The starting design is a nanobody modelled against an arginine-rich face of a DUF6950 domain-containing protein from Sphingomonas. All structures and binding effects here are computed, not measured, and may be mistaken.

Target sequence: MNLHDRAVATAVVVDRFRRRPFGWNGGTCIHLARAQMRAMGHRPPSIPRFQSAVGARRALAATGHEDIGSLLDTMLPRIVPAQMWVGDLAMVPSEDGLGALAVADGGGTLFMYHAGAEWLANVKDAMTDVVAAWRL

Starting design: EVQLVESGGGVVQPGRSLRLSCAASGFTISDYDMSWVRQAPGKGLEWIGDIDMLGDTQYNPSLKSLVTISRDDSTNTLYLQMNSLRAEDTAIYYCAKDVFEKFNSYDLWGKGTLVTVSS

The two are predicted to dock like this:
Amino acid sequence: MNLHDRAVATAVVVDRFRRRPFGWNGGTCIHLARAQMRAMGHRPPSIPRFQSAVGARRALAATGHEDIGSLLDTMLPRIVPAQMWVGDLAMVPSEDGLGALAVADGGGTLFMYHAGAEWLANVKDAMTDVVAAWRL
Amino acid sequence: EVQLVESGGGVVQPGRSLRLSCAASGFTISDYDMSWVRQAPGKGLEWIGDIDMLGDTQYNPSLKSLVTISRDDSTNTLYLQMNSLRAEDTAIYYCAKDVFEKFNSYDLWGKGTLVTVSS
Repeated sequence: MNLHDRAVATAVVVDRFRRRPFGWNGGTCIHLARAQMRAMGHRPPSIPRFQSAVGARRALAATGHEDIGSLLDTMLPRIVPAQMWVGDLAMVPSEDGLGALAVADGGGTLFMYHAGAEWLANVKDAMTDVVAAWRL
Repeated sequence: EVQLVESGGGVVQPGRSLRLSCAASGFTISDYDMSWVRQAPGKGLEWIGDIDMLGDTQYNPSLKSLVTISRDDSTNTLYLQMNSLRAEDTAIYYCAKDVFEKFNSYDLWGKGTLVTVSS
């Protein structure tokens, strides 16, 4: 998939999630990341419904992984955060311990639901907070 | 009881369109990822595509321009629209419910509906 196709697929996903407020039934960073993976041609595992961070952690544990990063390592190449292209996934620390997933715009900003936010944000200067990244 | 029932198969001429239905009972289809899979005579299973809980679809790249998956939550029914049918599309078509936490695993299948593309 070339960079143009990546940008188009990413724009579709981001536009959809801009209209989806944070909500455990489909508006979380996990749902955003899964939608991005599917748009880029991957077939990630199904995720169950969950109603809380505890429920999300339980769903993750059922996969046999203690953190989202180790699960993503089984599906995607890990890359250095500085090497992200448009549409790649980044992880930043989160207070619930799961890690917050974000989608790179290719220009140094991230699309993500940050702590306490109701809506998807385009976060500038977030690259220094990225602890892991994956090539989609 | 928990089940999936496919319908809408039959004999159809090449170049025509056909819509298959999959009626679900005993569970809510919008709570799961739902897939269409087919098996041509003497061949293995071929994944056609799926629709996730958010309504987003993904398709087998070789079939992407020929098929459309949709869901009607009010009737708990999954659909497969197939266009420009060819003899090679002759197969038994199944709908299937994805299993959470396992990659490409299905725990519930319909009995299938036969589609025969023949002049």

Binder aspartates in CDR1 and CDR2 form salt bridges with target arginines: D31 with R49, D33 with R34, D50 with R38, D52 with R34 and R38, and D56 with R16. CDR3 lies along the target loop from R43 to P48 and reaches the target's helical A62 and T63.

## Variant 1: positions 53 and 100

The mutations are M to W at position 53 and F to E at position 100. Both original residues touch target I47, and the phenylalanine also covers S46 and P48. The variant scores far below the start and cannot be placed reliably. Added bulk or a charge on a nonpolar patch could be responsible.

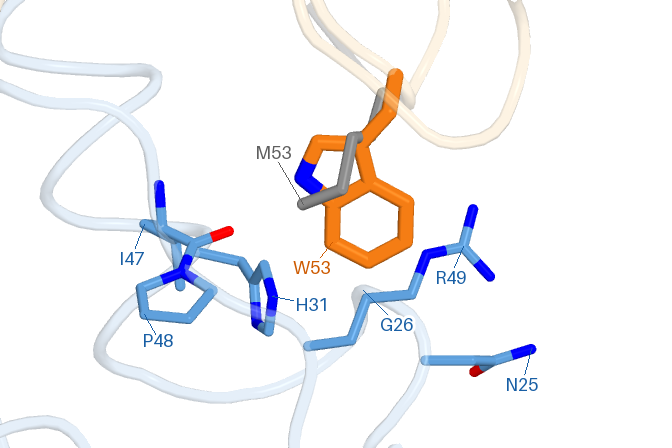
M to W at position 53 near target I47, P48 and R49, with the old side chain gray, the new one orange and target residues blue. Each close-up shows one of several predicted models, with close polar atoms joined by dashes; the text counts only contacts that most of the models share.

## Variant 2: positions 56 and 106

D to W at position 56 replaces the partner of target R16, while Y to D at position 106 replaces a residue that grazes target R43. Predicted affinity is about unchanged, and the start is kept. The tryptophan lies against target R16, F17 and A35 in a shifted pose, so new packing may offset lost polar bonds.

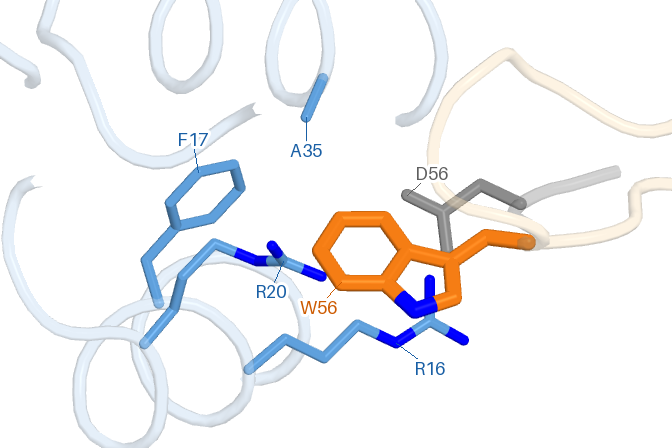
D to W at position 56, with target R16, F17, R20 and A35.

## Variant 3: positions 33 and 58

D to E at position 33 lengthens a side chain bonded to target R34 and S46, and Q to N at position 58 shortens one bonded to target R38 and H42. Together they are expected to reduce affinity sharply. No dependable pose emerges, perhaps because one or both sites need an exact reach.

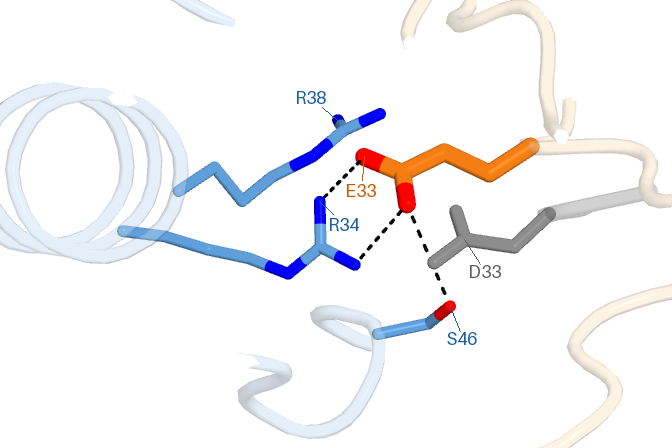
D to E at position 33, beside target R34, R38 and S46.

## Variant 4: positions 99 and 100

V to Y at position 99 comes with F to I at position 100. The valine only brushes target S46, whereas the phenylalanine spans S46 to P48. This variant scores below the start. Its placement is uncertain, so crowding by tyrosine and loss of the phenyl ring both remain possible causes.

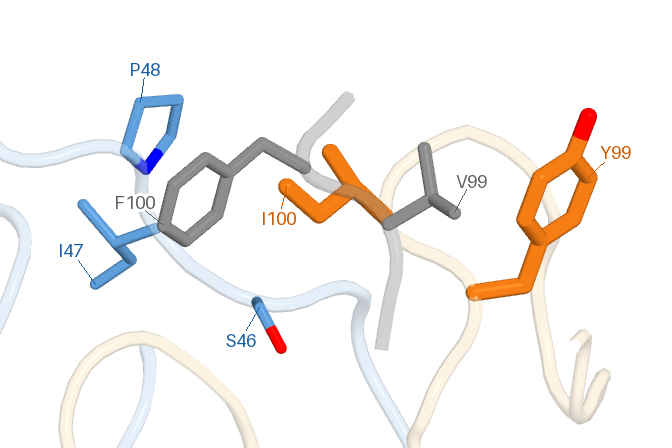
V to Y at position 99 and F to I at position 100, with target S46, I47 and P48.

## Variant 5: positions 58 and 104

Q to D at position 58 and N to E at position 104 replace amides that hydrogen-bond to the target, the first to R38 and the H42 backbone, the second to R43. Predicted affinity falls steeply, and the pose is unresolved. Acids might seem suited to nearby arginines, but they cannot donate hydrogen bonds as amides do, which may matter here.

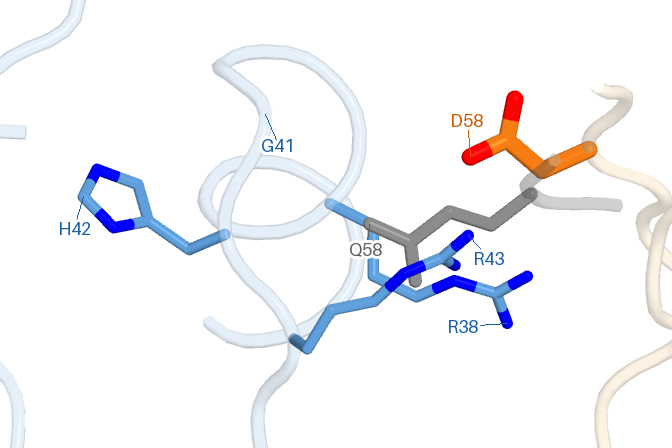
Q to D at position 58, among target R38, G41, H42 and R43.

## Variant 6: position 98

The single mutation is D to A at position 98, where the aspartate has only glancing contact with target S46. It scores far above the start and becomes the best design so far. Alanine hardly meets the target either, but binder M53 gains contact with target P48 and R49, and binder Y106 hydrogen-bonds to target R43. The benefit is probably indirect: removing a poorly paired charge may let CDR3 settle better.

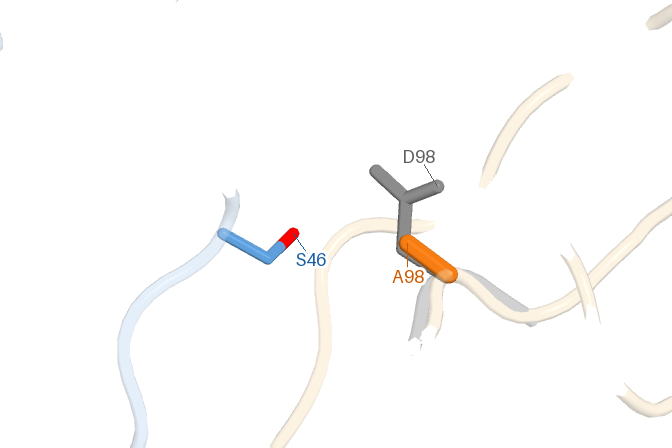
D to A at position 98, near target S46.

## Variant 7: positions 53 and 103

M to I at position 53 is paired with F to P at position 103. The methionine now touches target I47 to R49, and the phenylalanine target P44, P45 and M75. The pair scores level with the best design so far and is not retained. Isoleucine contacts target R49, adding a hydrogen bond from its own backbone, and proline keeps only target P45. An aromatic ring seems dispensable at position 103.

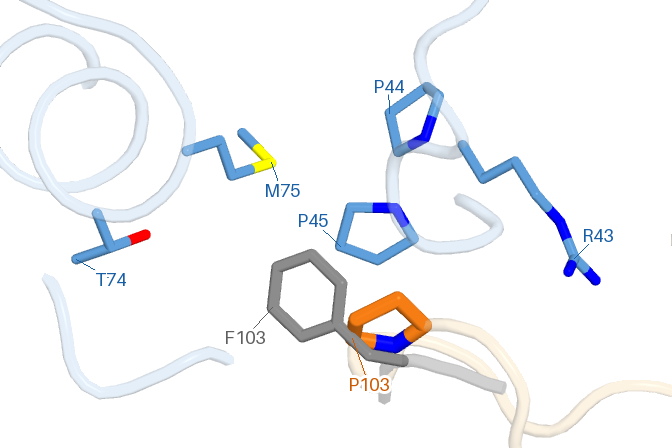
F to P at position 103, with target P44, P45 and M75.

## Variant 8: positions 100 and 103

F to G at position 100 removes the ring over target S46 to P48, and F to Y at position 103 adds a hydroxyl to the ring by target P44, P45 and M75. A large loss of affinity is expected. Tyrosine bonds to the target's R43 backbone, but glycine scarcely reaches the loop, and binder D52 loses its bridge to target R34. The missing ring is the likelier cause, though it is not isolated.

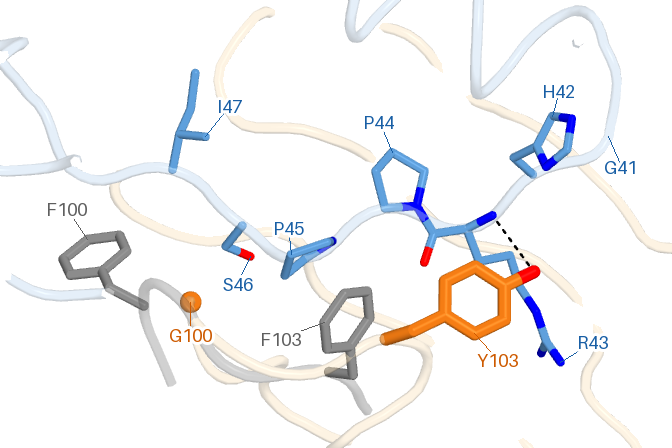
F to G at position 100 and F to Y at position 103, along target G41 to I47.

## Variant 9: position 30

S to L at position 30 alters a residue whose backbone hydrogen-bonds to target R49. Predicted affinity holds steady, and serine stays. Leucine makes the same bond, which probably explains why the side chain matters little.

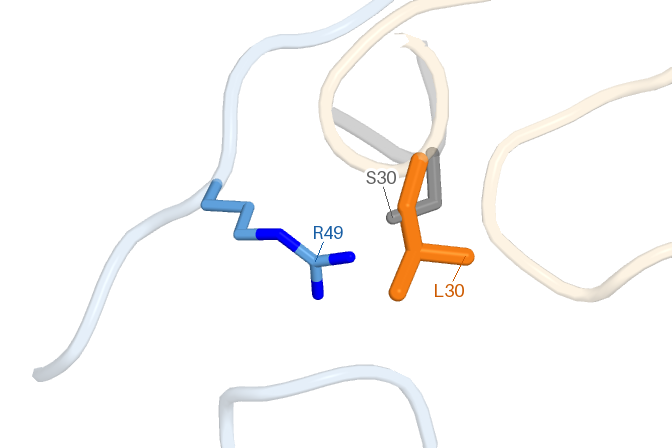
S to L at position 30, beside target R49.

## Variant 10: position 50

D to F at position 50 replaces an acid paired with target R38. The variant scores far below the best design so far and has no trustworthy pose. A bulky, uncharged ring likely both forfeits the salt bridge and crowds a polar cluster.

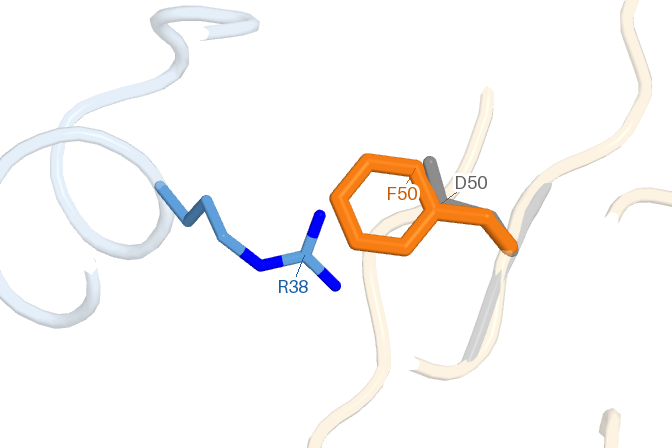
D to F at position 50 near target R38, laid onto the earlier design's pose.

## Variant 11: positions 101 and 103

E to I at position 101 accompanies F to R at position 103. The glutamate touches target P48, A62 and T63 and shares a backbone hydrogen bond with S46; the phenylalanine rests on target P44, P45 and M75. The pair is expected to enhance affinity, and both mutations carry forward. Isoleucine keeps all those contacts except P48, and arginine lies along target P44 and P45. Shedding an acid with no salt bridge may help, but the contacts offer no clear explanation.

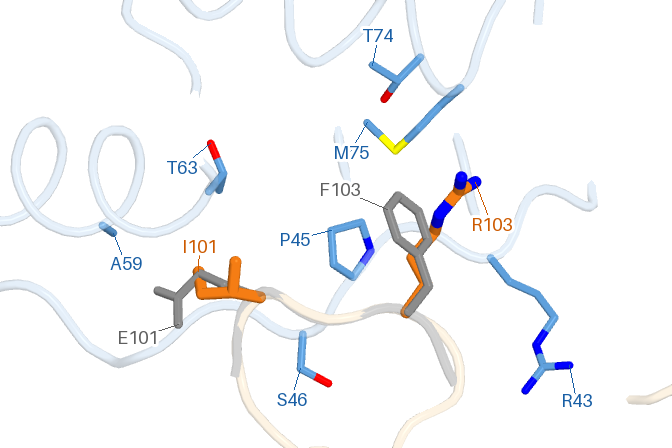
E to I at position 101 and F to R at position 103, with target P45, S46, T63 and M75.

## Variant 12: positions 50 and 103

D to F at position 50, the partner of target R38, is now combined with R to Y at position 103, which touches target P44 and P45. The result scores far below the best design so far, with no reliable placement. Given variant 10, the mutation at position 50 could account for this alone.

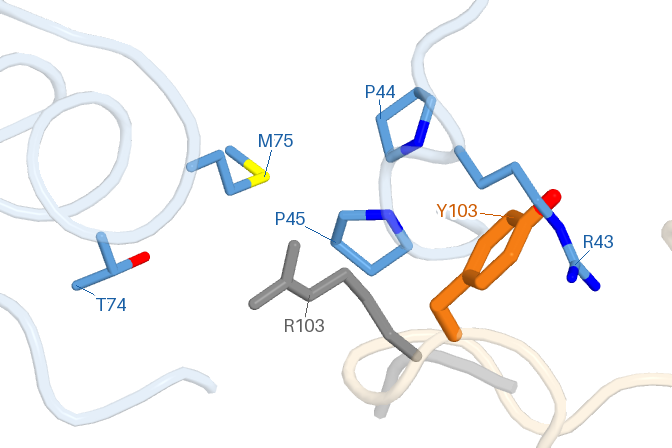
R to Y at position 103 near target P44 and P45, overlaid on the earlier design's pose.

## Variant 13: positions 53 and 56

The mutations are M to L at position 53, which contacts target I47 and R49, and D to N at position 56, which now bridges to target R16 and R38. They are expected to reduce affinity. Leucine preserves the packing, while asparagine hydrogen-bonds to target R16 but forms neither salt bridge. The lost charge is the more plausible cause.

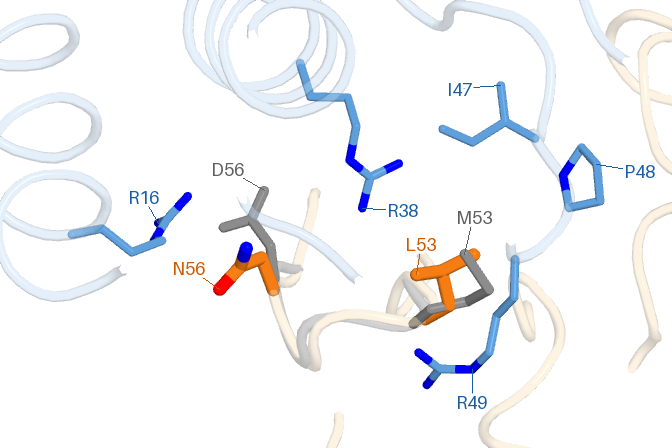
M to L at position 53 and D to N at position 56, with target R16, R38, I47 and R49.

## Variant 14: position 100

F to K at position 100 exchanges the ring on target S46, I47 and P48 for a flexible, charged chain. It scores below the best design so far. Lysine still touches target I47 and P48 and bonds to the I47 backbone, but this apparently does not replace a broad, flat surface against the loop.

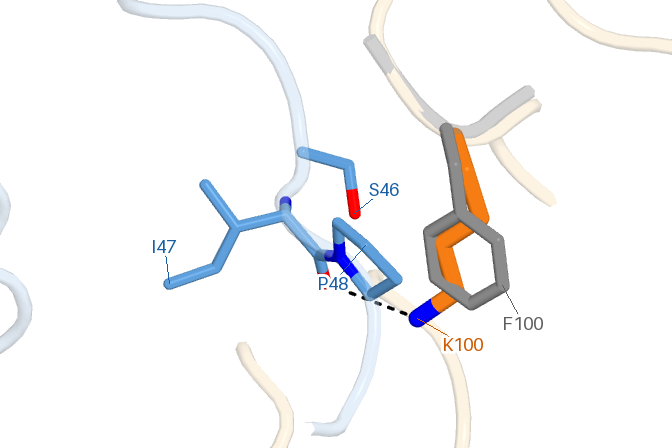
F to K at position 100, against target S46, I47 and P48.

## Variant 15: position 30

S to N at position 30 puts an amide on the residue whose backbone meets target R49. No real change in affinity is expected, and the mutation is set aside. The bond persists, again suggesting that the main chain does the work.

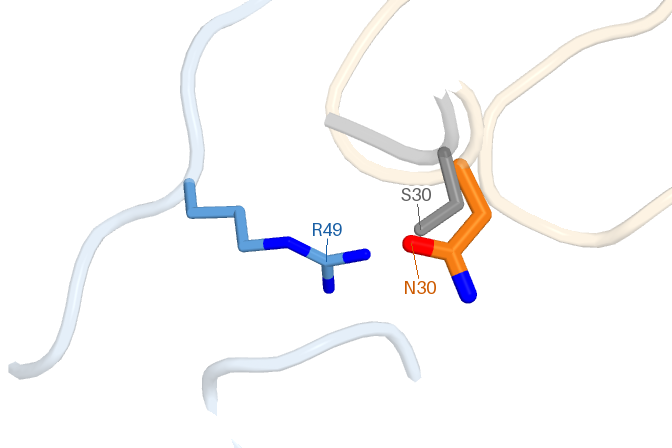
S to N at position 30, next to target R49.

## Variant 16: positions 101 and 104

I to N at position 101 comes with N to Y at position 104. The isoleucine meets target S46, A62 and T63, and the outgoing asparagine hydrogen-bonds to target R43. This variant scores above the best design so far and replaces it. Position 101 keeps its contacts, tyrosine lies against target R43, and binder R103 trades contact with target P44 for a bond to the R43 backbone. A ring against arginine could explain the gain, although neither mutation is tested alone.

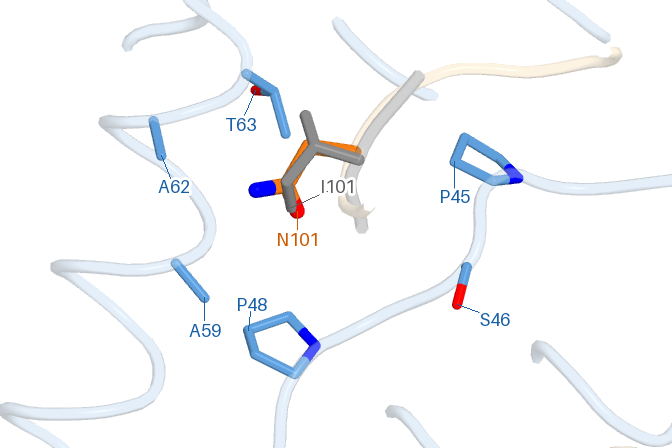
I to N at position 101, with target S46, A62 and T63.

## Variant 17: positions 33 and 50

D to Y at position 33 and D to E at position 50 change the partners of target R34 and R38, respectively. The combination is expected to reduce affinity greatly, and its pose is indeterminate. Losing one acid, lengthening the other, or both may disrupt closely fitted charge pairs.

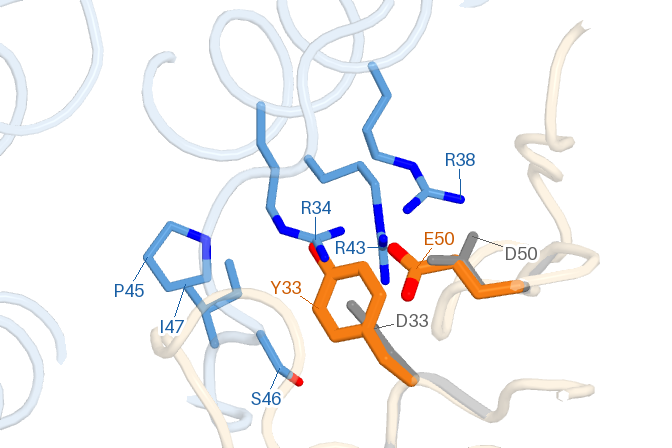
D to Y at position 33 and D to E at position 50 near target R34 and R38, laid onto the earlier design's pose.

## Variant 18: positions 30 and 50

S to Q at position 30, whose backbone bonds to target R49, joins D to Q at position 50, which pairs with target R38. The variant scores far below the best design so far and cannot be positioned with confidence. Since position 30 tolerates other residues, neutralizing position 50 is the likelier cause.

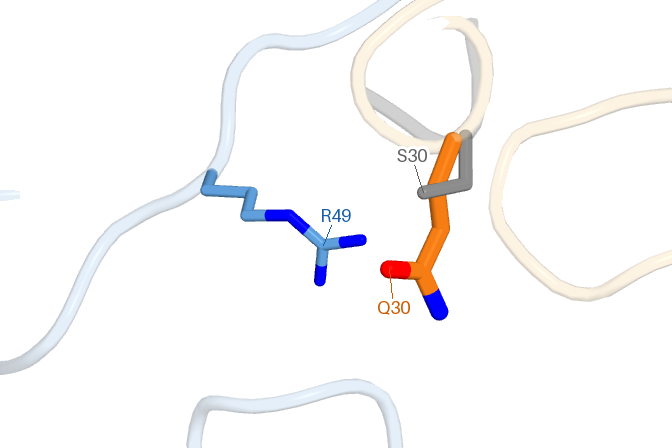
S to Q at position 30 near target R49, overlaid on the earlier design's pose.

## The final design and what the target wants

The best design overall is variant 16, which scores far above the start and has a confidently predicted interface. It carries D to A at position 98, E to N at position 101, F to R at position 103 and N to Y at position 104.

Final design: EVQLVESGGGVVQPGRSLRLSCAASGFTISDYDMSWVRQAPGKGLEWIGDIDMLGDTQYNPSLKSLVTISRDDSTNTLYLQMNSLRAEDTAIYYCAKAVFNKRYSYDLWGKGTLVTVSS

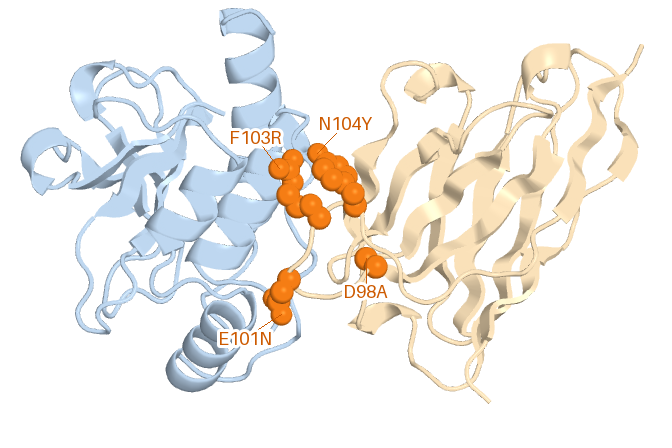
The whole final complex, with the target pale blue, the binder pale orange and side chains that differ from the start as orange spheres.

The predictions favor short acids at binder positions 31, 33, 50, 52 and 56, facing target R49, R34, R38 and R16, with glutamine at position 58 bonding to target R38 and H42. The evidence is most direct for binder D50. Positions 33, 56 and 58 change only alongside other mutations, and the case for 31 and 52 rests on contacts alone.

Along the target's R43 to P48 loop, they favor a CDR3 with phenylalanine at position 100, a small neutral residue at 98, and the combination of N101, R103 and Y104. Binder position 30 tolerates leucine or asparagine, probably because it works through its backbone.

The predictions argue against resizing or neutralizing the central acids, giving up the ring at position 100, or adding negative charge merely because the target is rich in arginine. An acid appears to help where it can reach a specific partner.